# Substitutions in a nanobody against a Secundilactobacillus BRCT domain protein

The target was a BRCT domain-containing protein from Secundilactobacillus, possibly a single domain of it. Its site consisted mainly of two helical segments and the loops beside them.

Target sequence: MIDLTNCEIVFTGRLTTMTRQQAITLAQTLGAVPKNWLTVKTAYVVVGVVPATLGHVGVTHKLASAVPTLTEAEFLTWASWVLMKWSRNLSG

Starting nanobody sequence: QLQLVESGGGLVQAGGSLRLSCTASGSAHMMGWFRQGPGKEREFVAVIIIKVNVTYYVDSVKGRFTISRDNAKNTLYLQMNSLKSEDTAVYYCAALPTPRARTFYWGKGTRVTVSS

Modelled complex:
């Protein structure tokens, strides 16, 4: 399982479970560092669904980079793992 | 210290519904529901990031459970529909008071028992 804590990530394509802004906020809350575009520090690109008919040019550019990719499911697996980990770190 | 008080648990037949409530004594950045079934570890059920209304659910409850919040009453809800025996657990309300918190505050829990 990929640990995204303190990793810069970029979202591309359409997420099926939430909007991109919602995913950015969730990622920030759980300790990742989401950005709106690729930088030299980008660790992963999280790839949503690419519509068959429209809107894939920007997705293709991000996917052509040398940066490793993650699926939406892999991102959400990390989110669940963080929530489970925090549930076990009880105060006192 | 943030205080959380759950209510709404009980006995229900499989296929039935319950609504859990959690009243918080103060504000939080993220709230959620966790549960602990017999002989199991506490598991994540659903969370909400309150200011932006971002919700996220464990796969086993998607389409059946809905997390929501009444900001005026400072109360978190979990609507549980189409209940199954595997949903039997003590359900805990949890909260992160700030965006940088890394440890939840917890309620004492409310028991849900789903019978065949």
């Amino acid at each position: 399982m990929i640990d995204l804590t303190n990793c810069e990530i970029v979202f591309t394509g359409r997420l099926t479970t939430m909007t991109r802004q919602q995913a950015i906020t969730l990622a920030q809350t759980l300790g990742a560092v989401p950005k709106n575009w690729l930088t030299v520090k980008t660790a992963y690109v999280v790839v949503g669904v690419v519509p068959a008919t429209l809107g894939h040019v920007g997705v293709t550019h991000k996917l052509a980079s040398a940066v490793p990719t993650l699926t939406e499911a892999e991102f959400l697996t990390w989110a669940s793992w963080v929530l489970m980990k925090w549930s076990r770190n009880l105060s006192g | 210290q943030l205080q959380l008080v759950e209510s709404g648990g009980g006995l229900v037949q499989a296929g039935g519904s319950l609504r859990l409530s959690c009243t918080a004594s103060g504000s939080a950045h993220m709230m959620g529901w966790f549960r602990q079934g017999p002989g199991k570890e506490r598991e994540f059920v659903a969370v909400i990031i309150i200011k932006v209304n971002v919700t996220y659910y464990v796969d086993s409850v998607k389409g059946r459970f809905t997390i929501s919040r009444d900001n005026a009453k400072n109360t978190l809800y979990l609507q549980m529909n189409s209940l199954k025996s595997e949903d039997t657990a003590v359900y805990y309300c949890a909260a992160l008071p700030t965006p940088r918190a890394r440890t939840f505050y917890w309620g004492k829990g409310t028991r849900v028992t789903v019978s065949s």

Numbering is sequential along each chain and follows no antibody scheme. All structures were predicted, and the effect of each substitution was judged from the modelled interface, with nothing measured.

At the start, the binder's CDR1 and CDR2 loops met the target helix bearing Gln22, Thr25, Leu26 and Thr29. Its framework and CDR3 covered the other helical segment and the following loop, from target Leu76 to Leu90. Each round began from the current lead, the best design up to that point.

## Round 1: Thr103Val

Thr103Val, in CDR3, improved predicted binding. The threonine had only grazed target Asn89 and Ser91, whereas valine rested against both and against Leu90. Exchanging a hydroxyl for a methyl may have seated the loop better, since the backbone of binder Arg102 also gained a hydrogen bond to target Asn89. This variant became the current lead.

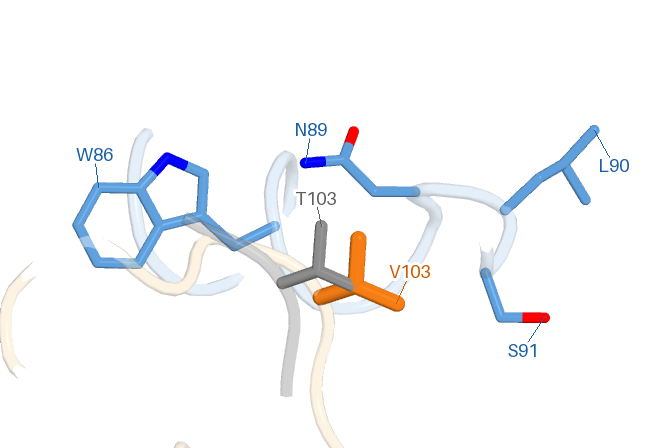
Thr103Val, with the old side chain in gray, the new one in orange, and target Trp86, Asn89, Leu90 and Ser91 in blue. These views use one predicted model apiece and draw its polar contacts as dashes; the text follows the consensus of the predictions, so the two can differ.

## Round 2: Tyr56Asp + Arg102Gly

Tyr56Asp + Arg102Gly was predicted to be severely damaging, and the binder could not be placed reliably. Binder Tyr56, just past CDR2, had lain against target Leu26, Leu76, Ala79 and Leu83, hydrogen bonding to Ser80 and the Leu76 backbone. Binder Arg102 had leaned on target Trp86. A charge in that greasy patch could have been costly, as could a flexible glycine in CDR3.

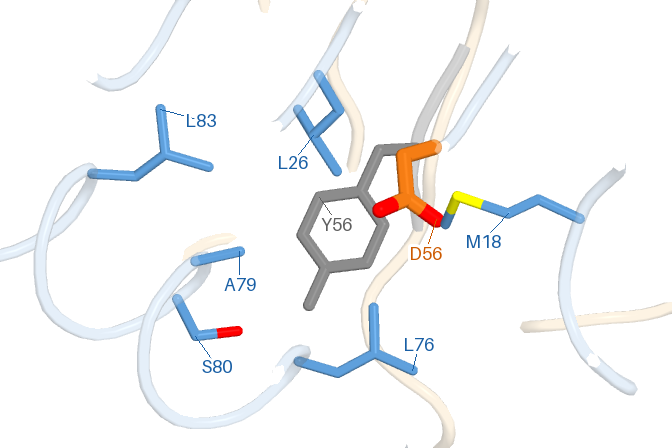
Tyr56Asp, with the variant laid onto the earlier pose, near target Leu26, Leu76, Ala79, Ser80 and Leu83.

## Round 3: Thr98Ser + Val103Ile

Predicted binding was greatly reduced by Thr98Ser + Val103Ile. Binder position 98 made no consistent target contact with either side chain. Isoleucine at 103 kept target Ser91 but gave up Asn89 and Leu90. Its extra carbon may have fitted poorly, or the serine may have altered the shape of CDR3.

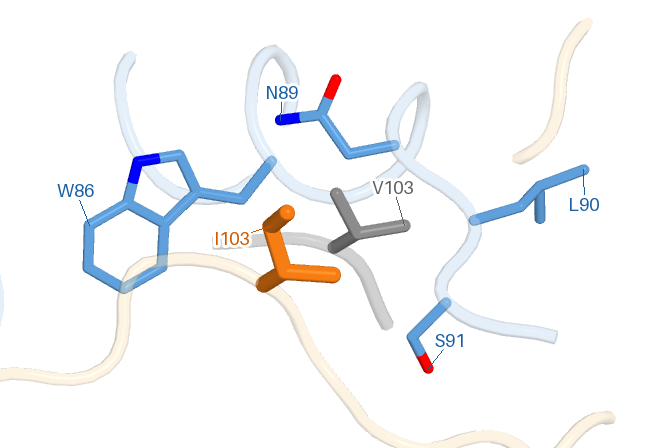
Val103Ile beside target Trp86, Asn89, Leu90 and Ser91.

## Round 4: Arg102Gln + Val103Leu

The Arg102Gln + Val103Leu variant was expected to be a much weaker binder. Glutamine merely brushed target Leu90, losing the arginine's contact with target Trp86 and its backbone hydrogen bond to Asn89. Leucine found no stable partner. This stretch of CDR3 had largely let go, though either substitution could have been responsible.

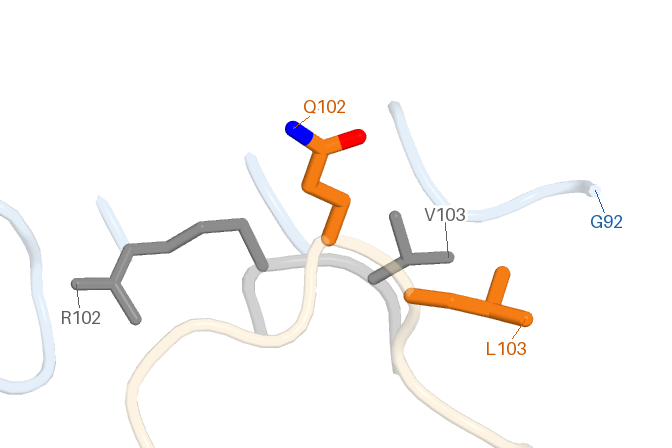
Arg102Gln + Val103Leu, with the old binder laid onto the new pose, near target Gly92.

## Round 5: Ile49Tyr + Tyr56Phe

Ile49Tyr + Tyr56Phe was computed to be highly unfavorable. In CDR2, Ile49 had sat against target Thr25 and Thr29, while the bulkier tyrosine only skimmed Leu26 and Thr29. Phenylalanine at 56 stayed on the target's hydrophobic patch but, lacking a hydroxyl, lost the hydrogen bonds to Leu76 and Ser80. New contacts elsewhere apparently did not compensate.

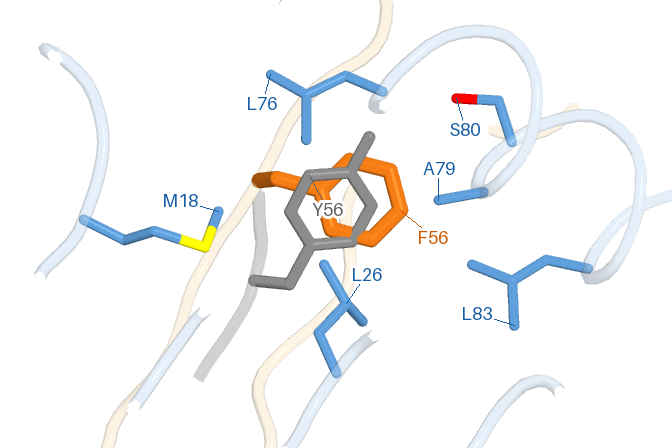
Tyr56Phe among target Leu26, Leu76, Ala79, Ser80 and Leu83.

## Round 6: Ile49Gln + Arg102Glu

Together, Ile49Gln + Arg102Glu were predicted to be very harmful. No dependable binding mode emerged, so only the old contacts offered clues. A polar amide replaced the hydrocarbon against target Thr25 and Thr29, and the charge beside target Trp86 was reversed. An aromatic face generally suits arginine better than glutamate.

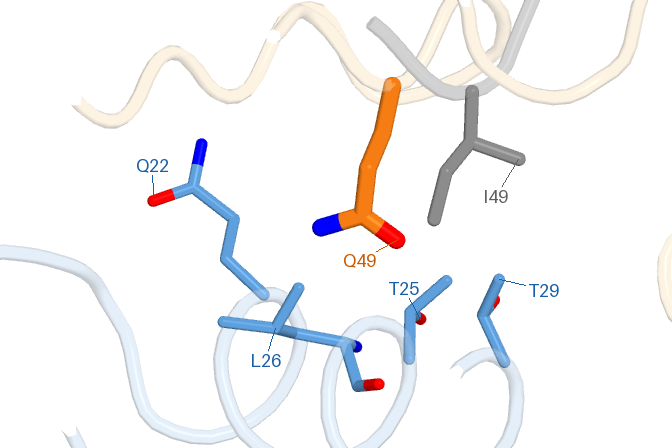
Ile49Gln with target Gln22, Thr25, Leu26 and Thr29.

## Round 7: Val103His + Phe104Gln

With Val103His + Phe104Gln, predicted binding was sharply reduced, and the binder's position became uncertain. Binder Phe104 had covered target Trp86 and Ser87, while Val103 met the adjoining target loop. Making both side chains polar probably removed much of the hydrophobic surface that CDR3 offered.

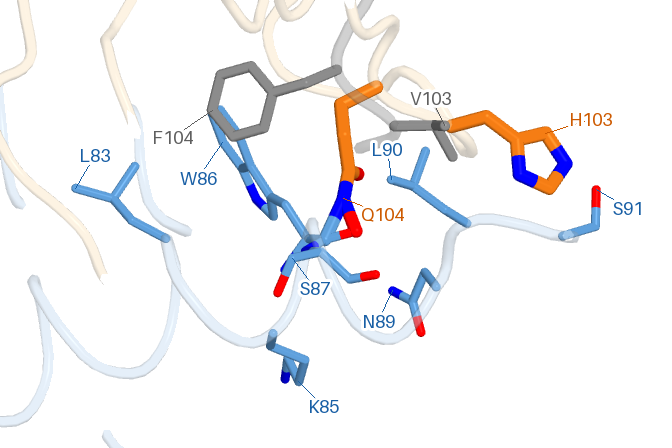
Val103His + Phe104Gln near target Leu83, Trp86, Ser87, Asn89, Leu90 and Ser91.

## Round 8: Val47Tyr

Val47Tyr, on the strand leading into CDR2, was predicted to be severely damaging by itself. The valine had contacted target Leu83, as had binder Phe44 and Tyr56. The variant gave no trustworthy complex, plausibly because a tyrosine ring had too little room among these neighbours.

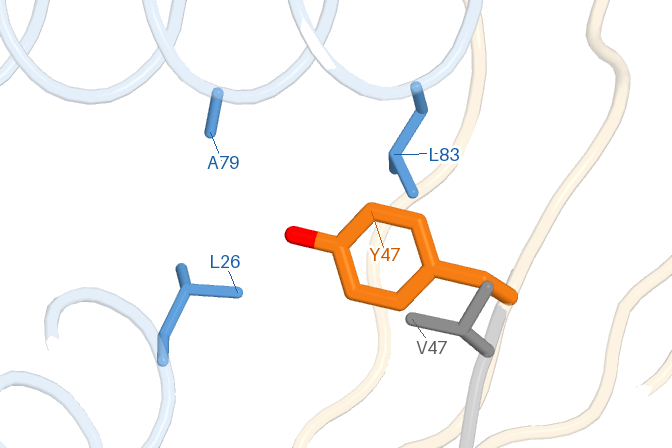
Val47Tyr facing target Leu26, Ala79 and Leu83.

## Round 9: Leu96Ala + Val103Ile

Leu96Ala + Val103Ile gave what was expected to be a far weaker binder. Alanine at 96 no longer reached target Trp86, although binder Met30 gained contact with that ring. Isoleucine at 103 retained only target Leu90. Uncovering the tryptophan was a plausible cost, but Val103Ile had also featured in the loss in round 3.

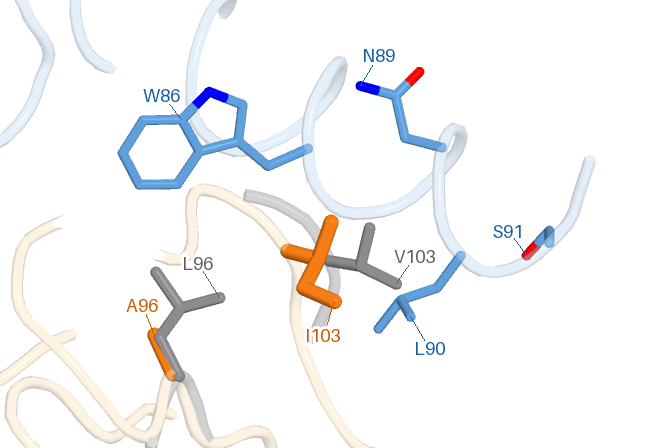
Leu96Ala + Val103Ile around target Trp86, Asn89, Leu90 and Ser91.

## Round 10: Tyr56Leu + Arg102Met

Tyr56Leu + Arg102Met was predicted to be advantageous. The local contacts did not explain it: leucine kept only target Ala79, without the tyrosine's hydrogen bonds, and methionine had no lasting partner. Binder Val103 also slipped off target Asn89 and Leu90.

Elsewhere, binder His29 gained packing and a hydrogen bond with target Thr29, and the backbone of binder Arg42 bonded to target Ser87. The nanobody may therefore have settled better as a whole. Both substitutions joined Val103 in the current lead.

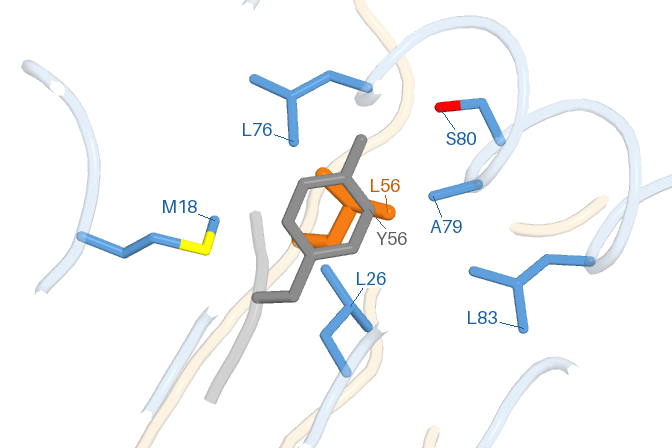
Tyr56Leu among target Leu26, Leu76, Ala79, Ser80 and Leu83.

## Round 11: Leu56Tyr + Pro99Ile

Leu56Tyr + Pro99Ile was computed to be strongly unfavorable. The restored tyrosine recovered its hydrogen bonds to target Leu76 and Ser80, and isoleucine lay against target Gln28 and Thr29, where proline had hardly reached. However, the binder's backbone lost hydrogen bonds to target Ser87 and Gln22. Richer local contacts may have come at the expense of overall fit, or removing proline may have loosened CDR3.

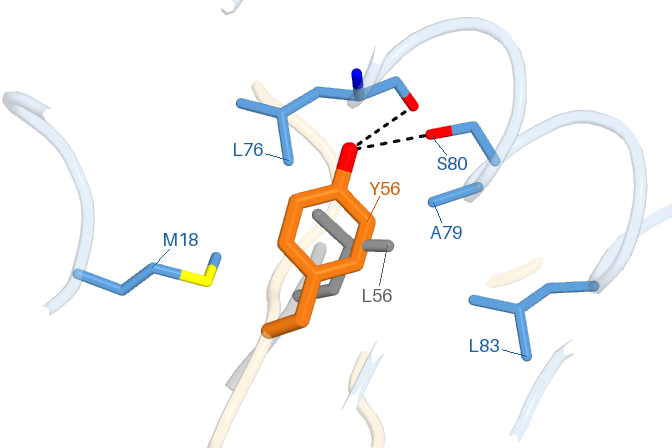
Leu56Tyr beside target Leu76, Ala79, Ser80 and Leu83.

## Round 12: Leu56Phe + Phe104Trp

Enlarging two side chains through Leu56Phe + Phe104Trp greatly reduced predicted binding. Phenylalanine at 56 spread from target Ala79 onto Leu76, Ser80 and Leu83, and tryptophan at 104 kept target Trp86. Some packing against target Gln22, Thr29 and Met84 disappeared, suggesting that added bulk at one or both positions displaced other parts of the binder.

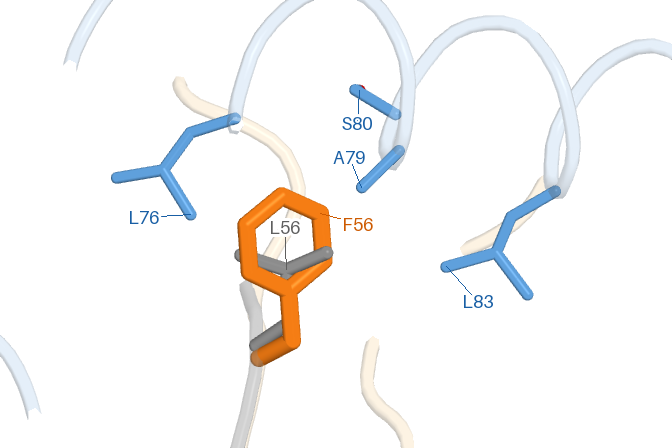
Leu56Phe with target Leu76, Ala79, Ser80 and Leu83.

## Round 13: Leu56Thr

The single substitution Leu56Thr was predicted to be very harmful. Threonine lost target Ala79 and made only glancing contact with Leu26, with no other contact changes apparent. It was probably too short and polar to stand in for leucine on this patch.

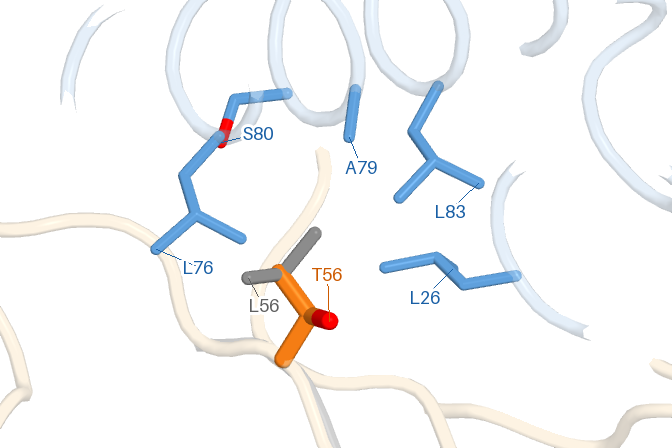
Leu56Thr near target Leu26, Leu76, Ala79, Ser80 and Leu83.

## Round 14: Val47Gln + Ile49Thr

Val47Gln + Ile49Thr was predicted to be highly damaging, leaving no reliable placement of the nanobody. Binder Val47 had touched target Leu83, and Ile49 had spanned target Thr25, Leu26 and Thr29. Both replacements brought polar groups toward leucines, which likely could not repay them for shedding water.

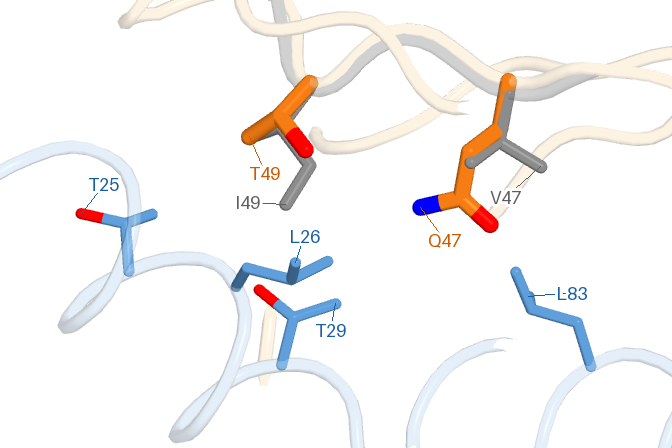
Val47Gln + Ile49Thr, with the variant laid onto the earlier pose, near target Thr25, Leu26, Thr29 and Leu83.

## Round 15: Met30Gly + Val103Thr

Predicted binding was improved by Met30Gly + Val103Thr. Glycine in CDR1 gave up the methionine's contact with target Thr29. At 103, where valine by now scarcely met target Ser91, threonine rested against that serine and hydrogen bonded to the Asn89 backbone.

Binder Arg100 also gained a backbone-to-backbone hydrogen bond with target Thr29, perhaps using room the methionine had vacated, while binder Ile49 left target Thr25 and Leu26. Neither substitution could be credited alone, but the reversal of round 1 suggested that the preference at 103 depended on its surroundings. Both were carried into the current lead.

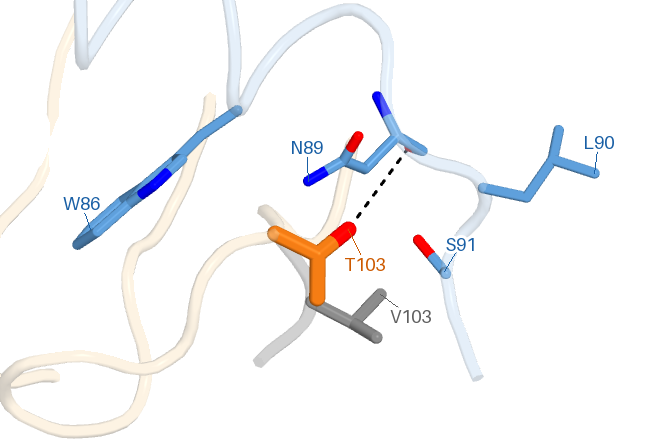
Val103Thr, with the old binder laid onto the new pose, beside target Trp86, Asn89, Leu90 and Ser91.

## Round 16: Thr55Trp + Phe104His

The Thr55Trp + Phe104His variant was expected to be a much weaker binder, and its docking was uncertain. Binder Thr55 had been marginal, just reaching target Met18. Phe104 had nestled against target Leu83, Trp86 and Ser87, with its backbone bonded to Ser91. Histidine may have been too polar there, though the bulky tryptophan could also have interfered.

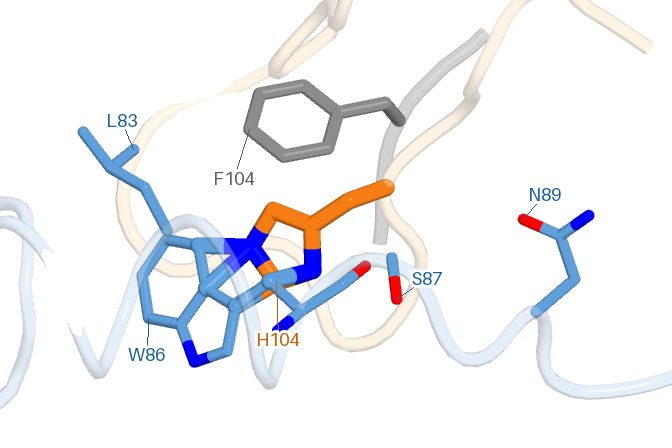
Phe104His with target Leu83, Trp86, Ser87 and Asn89.

## Round 17: Phe104Ser

Phe104Ser alone was computed to be strongly unfavorable. Serine lost the phenylalanine's contacts and only brushed target Leu90. Binder Phe34 also left target Leu83, and binder Leu56 left target Leu76 and Ala79, so the ring seemed to have steadied the wider interface.

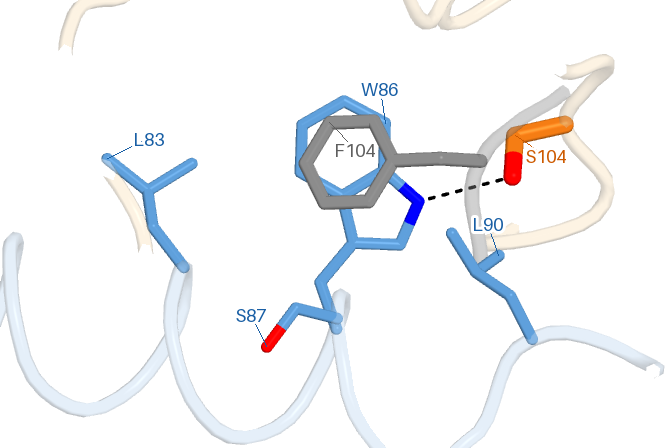
Phe104Ser beside target Leu83, Trp86, Ser87 and Leu90.

## The final design: Met30Gly + Tyr56Leu + Arg102Met

The best design was the one from round 15. Its modelled interface was confident, and its predicted binding was greatly improved over the start. Position 103 had returned to threonine, leaving Met30Gly + Tyr56Leu + Arg102Met as the net change.

Final sequence: QLQLVESGGGLVQAGGSLRLSCTASGSAHGMGWFRQGPGKEREFVAVIIIKVNVTLYVDSVKGRFTISRDNAKNTLYLQMNSLKSEDTAVYYCAALPTPRAMTFYWGKGTRVTVSS

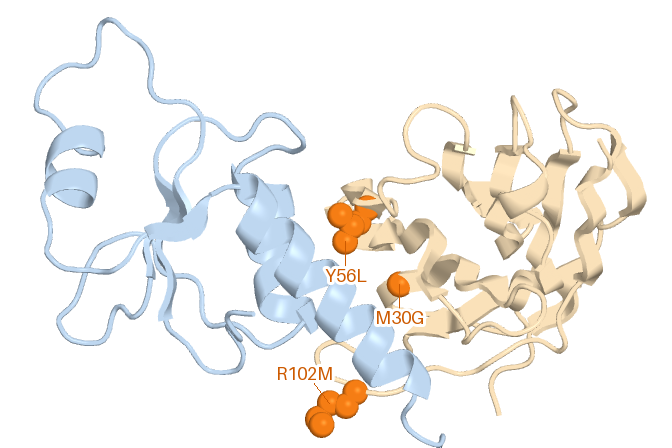
The whole final complex, with the target in pale blue, the binder in pale orange, and side chains that differ from the start as orange spheres.

## What this target wants from a binder

The predictions favored a closely fitted hydrophobic surface over target Leu83 and Trp86, supplied by binder Phe34, Phe44, Val47, Leu96, Met102 and Phe104. Single substitutions gave the clearest support to a compact valine at 47, a phenylalanine at 104, and a leucine at 56 facing target Leu76 and Ala79. Tyrosine at 56 and arginine at 102 served in earlier leads, but leucine and methionine were preferred as a pair.

Around that core, the favored design made hydrogen bonds, many through backbone atoms: CDR2 to target Gln22, binder His29 and Arg100 to target Thr29, and binder residues 102 to 104 to target Asn89 and Ser91. Binder Glu41, which was never varied, formed a salt bridge with target Arg88. Position 103 suited a small branched side chain, either valine or, alongside Gly30, threonine.

The predictions argued against tyrosine at 47, threonine at 56 and serine at 104. With less certainty, because the substitutions came in pairs, they also disfavored polar residues at 49, a shortened side chain at 96, larger residues at 103, and acidic residues at 56 or 102. Extra contacts at one position were a poor guide when the rest of the binder lost its fit across the two helices.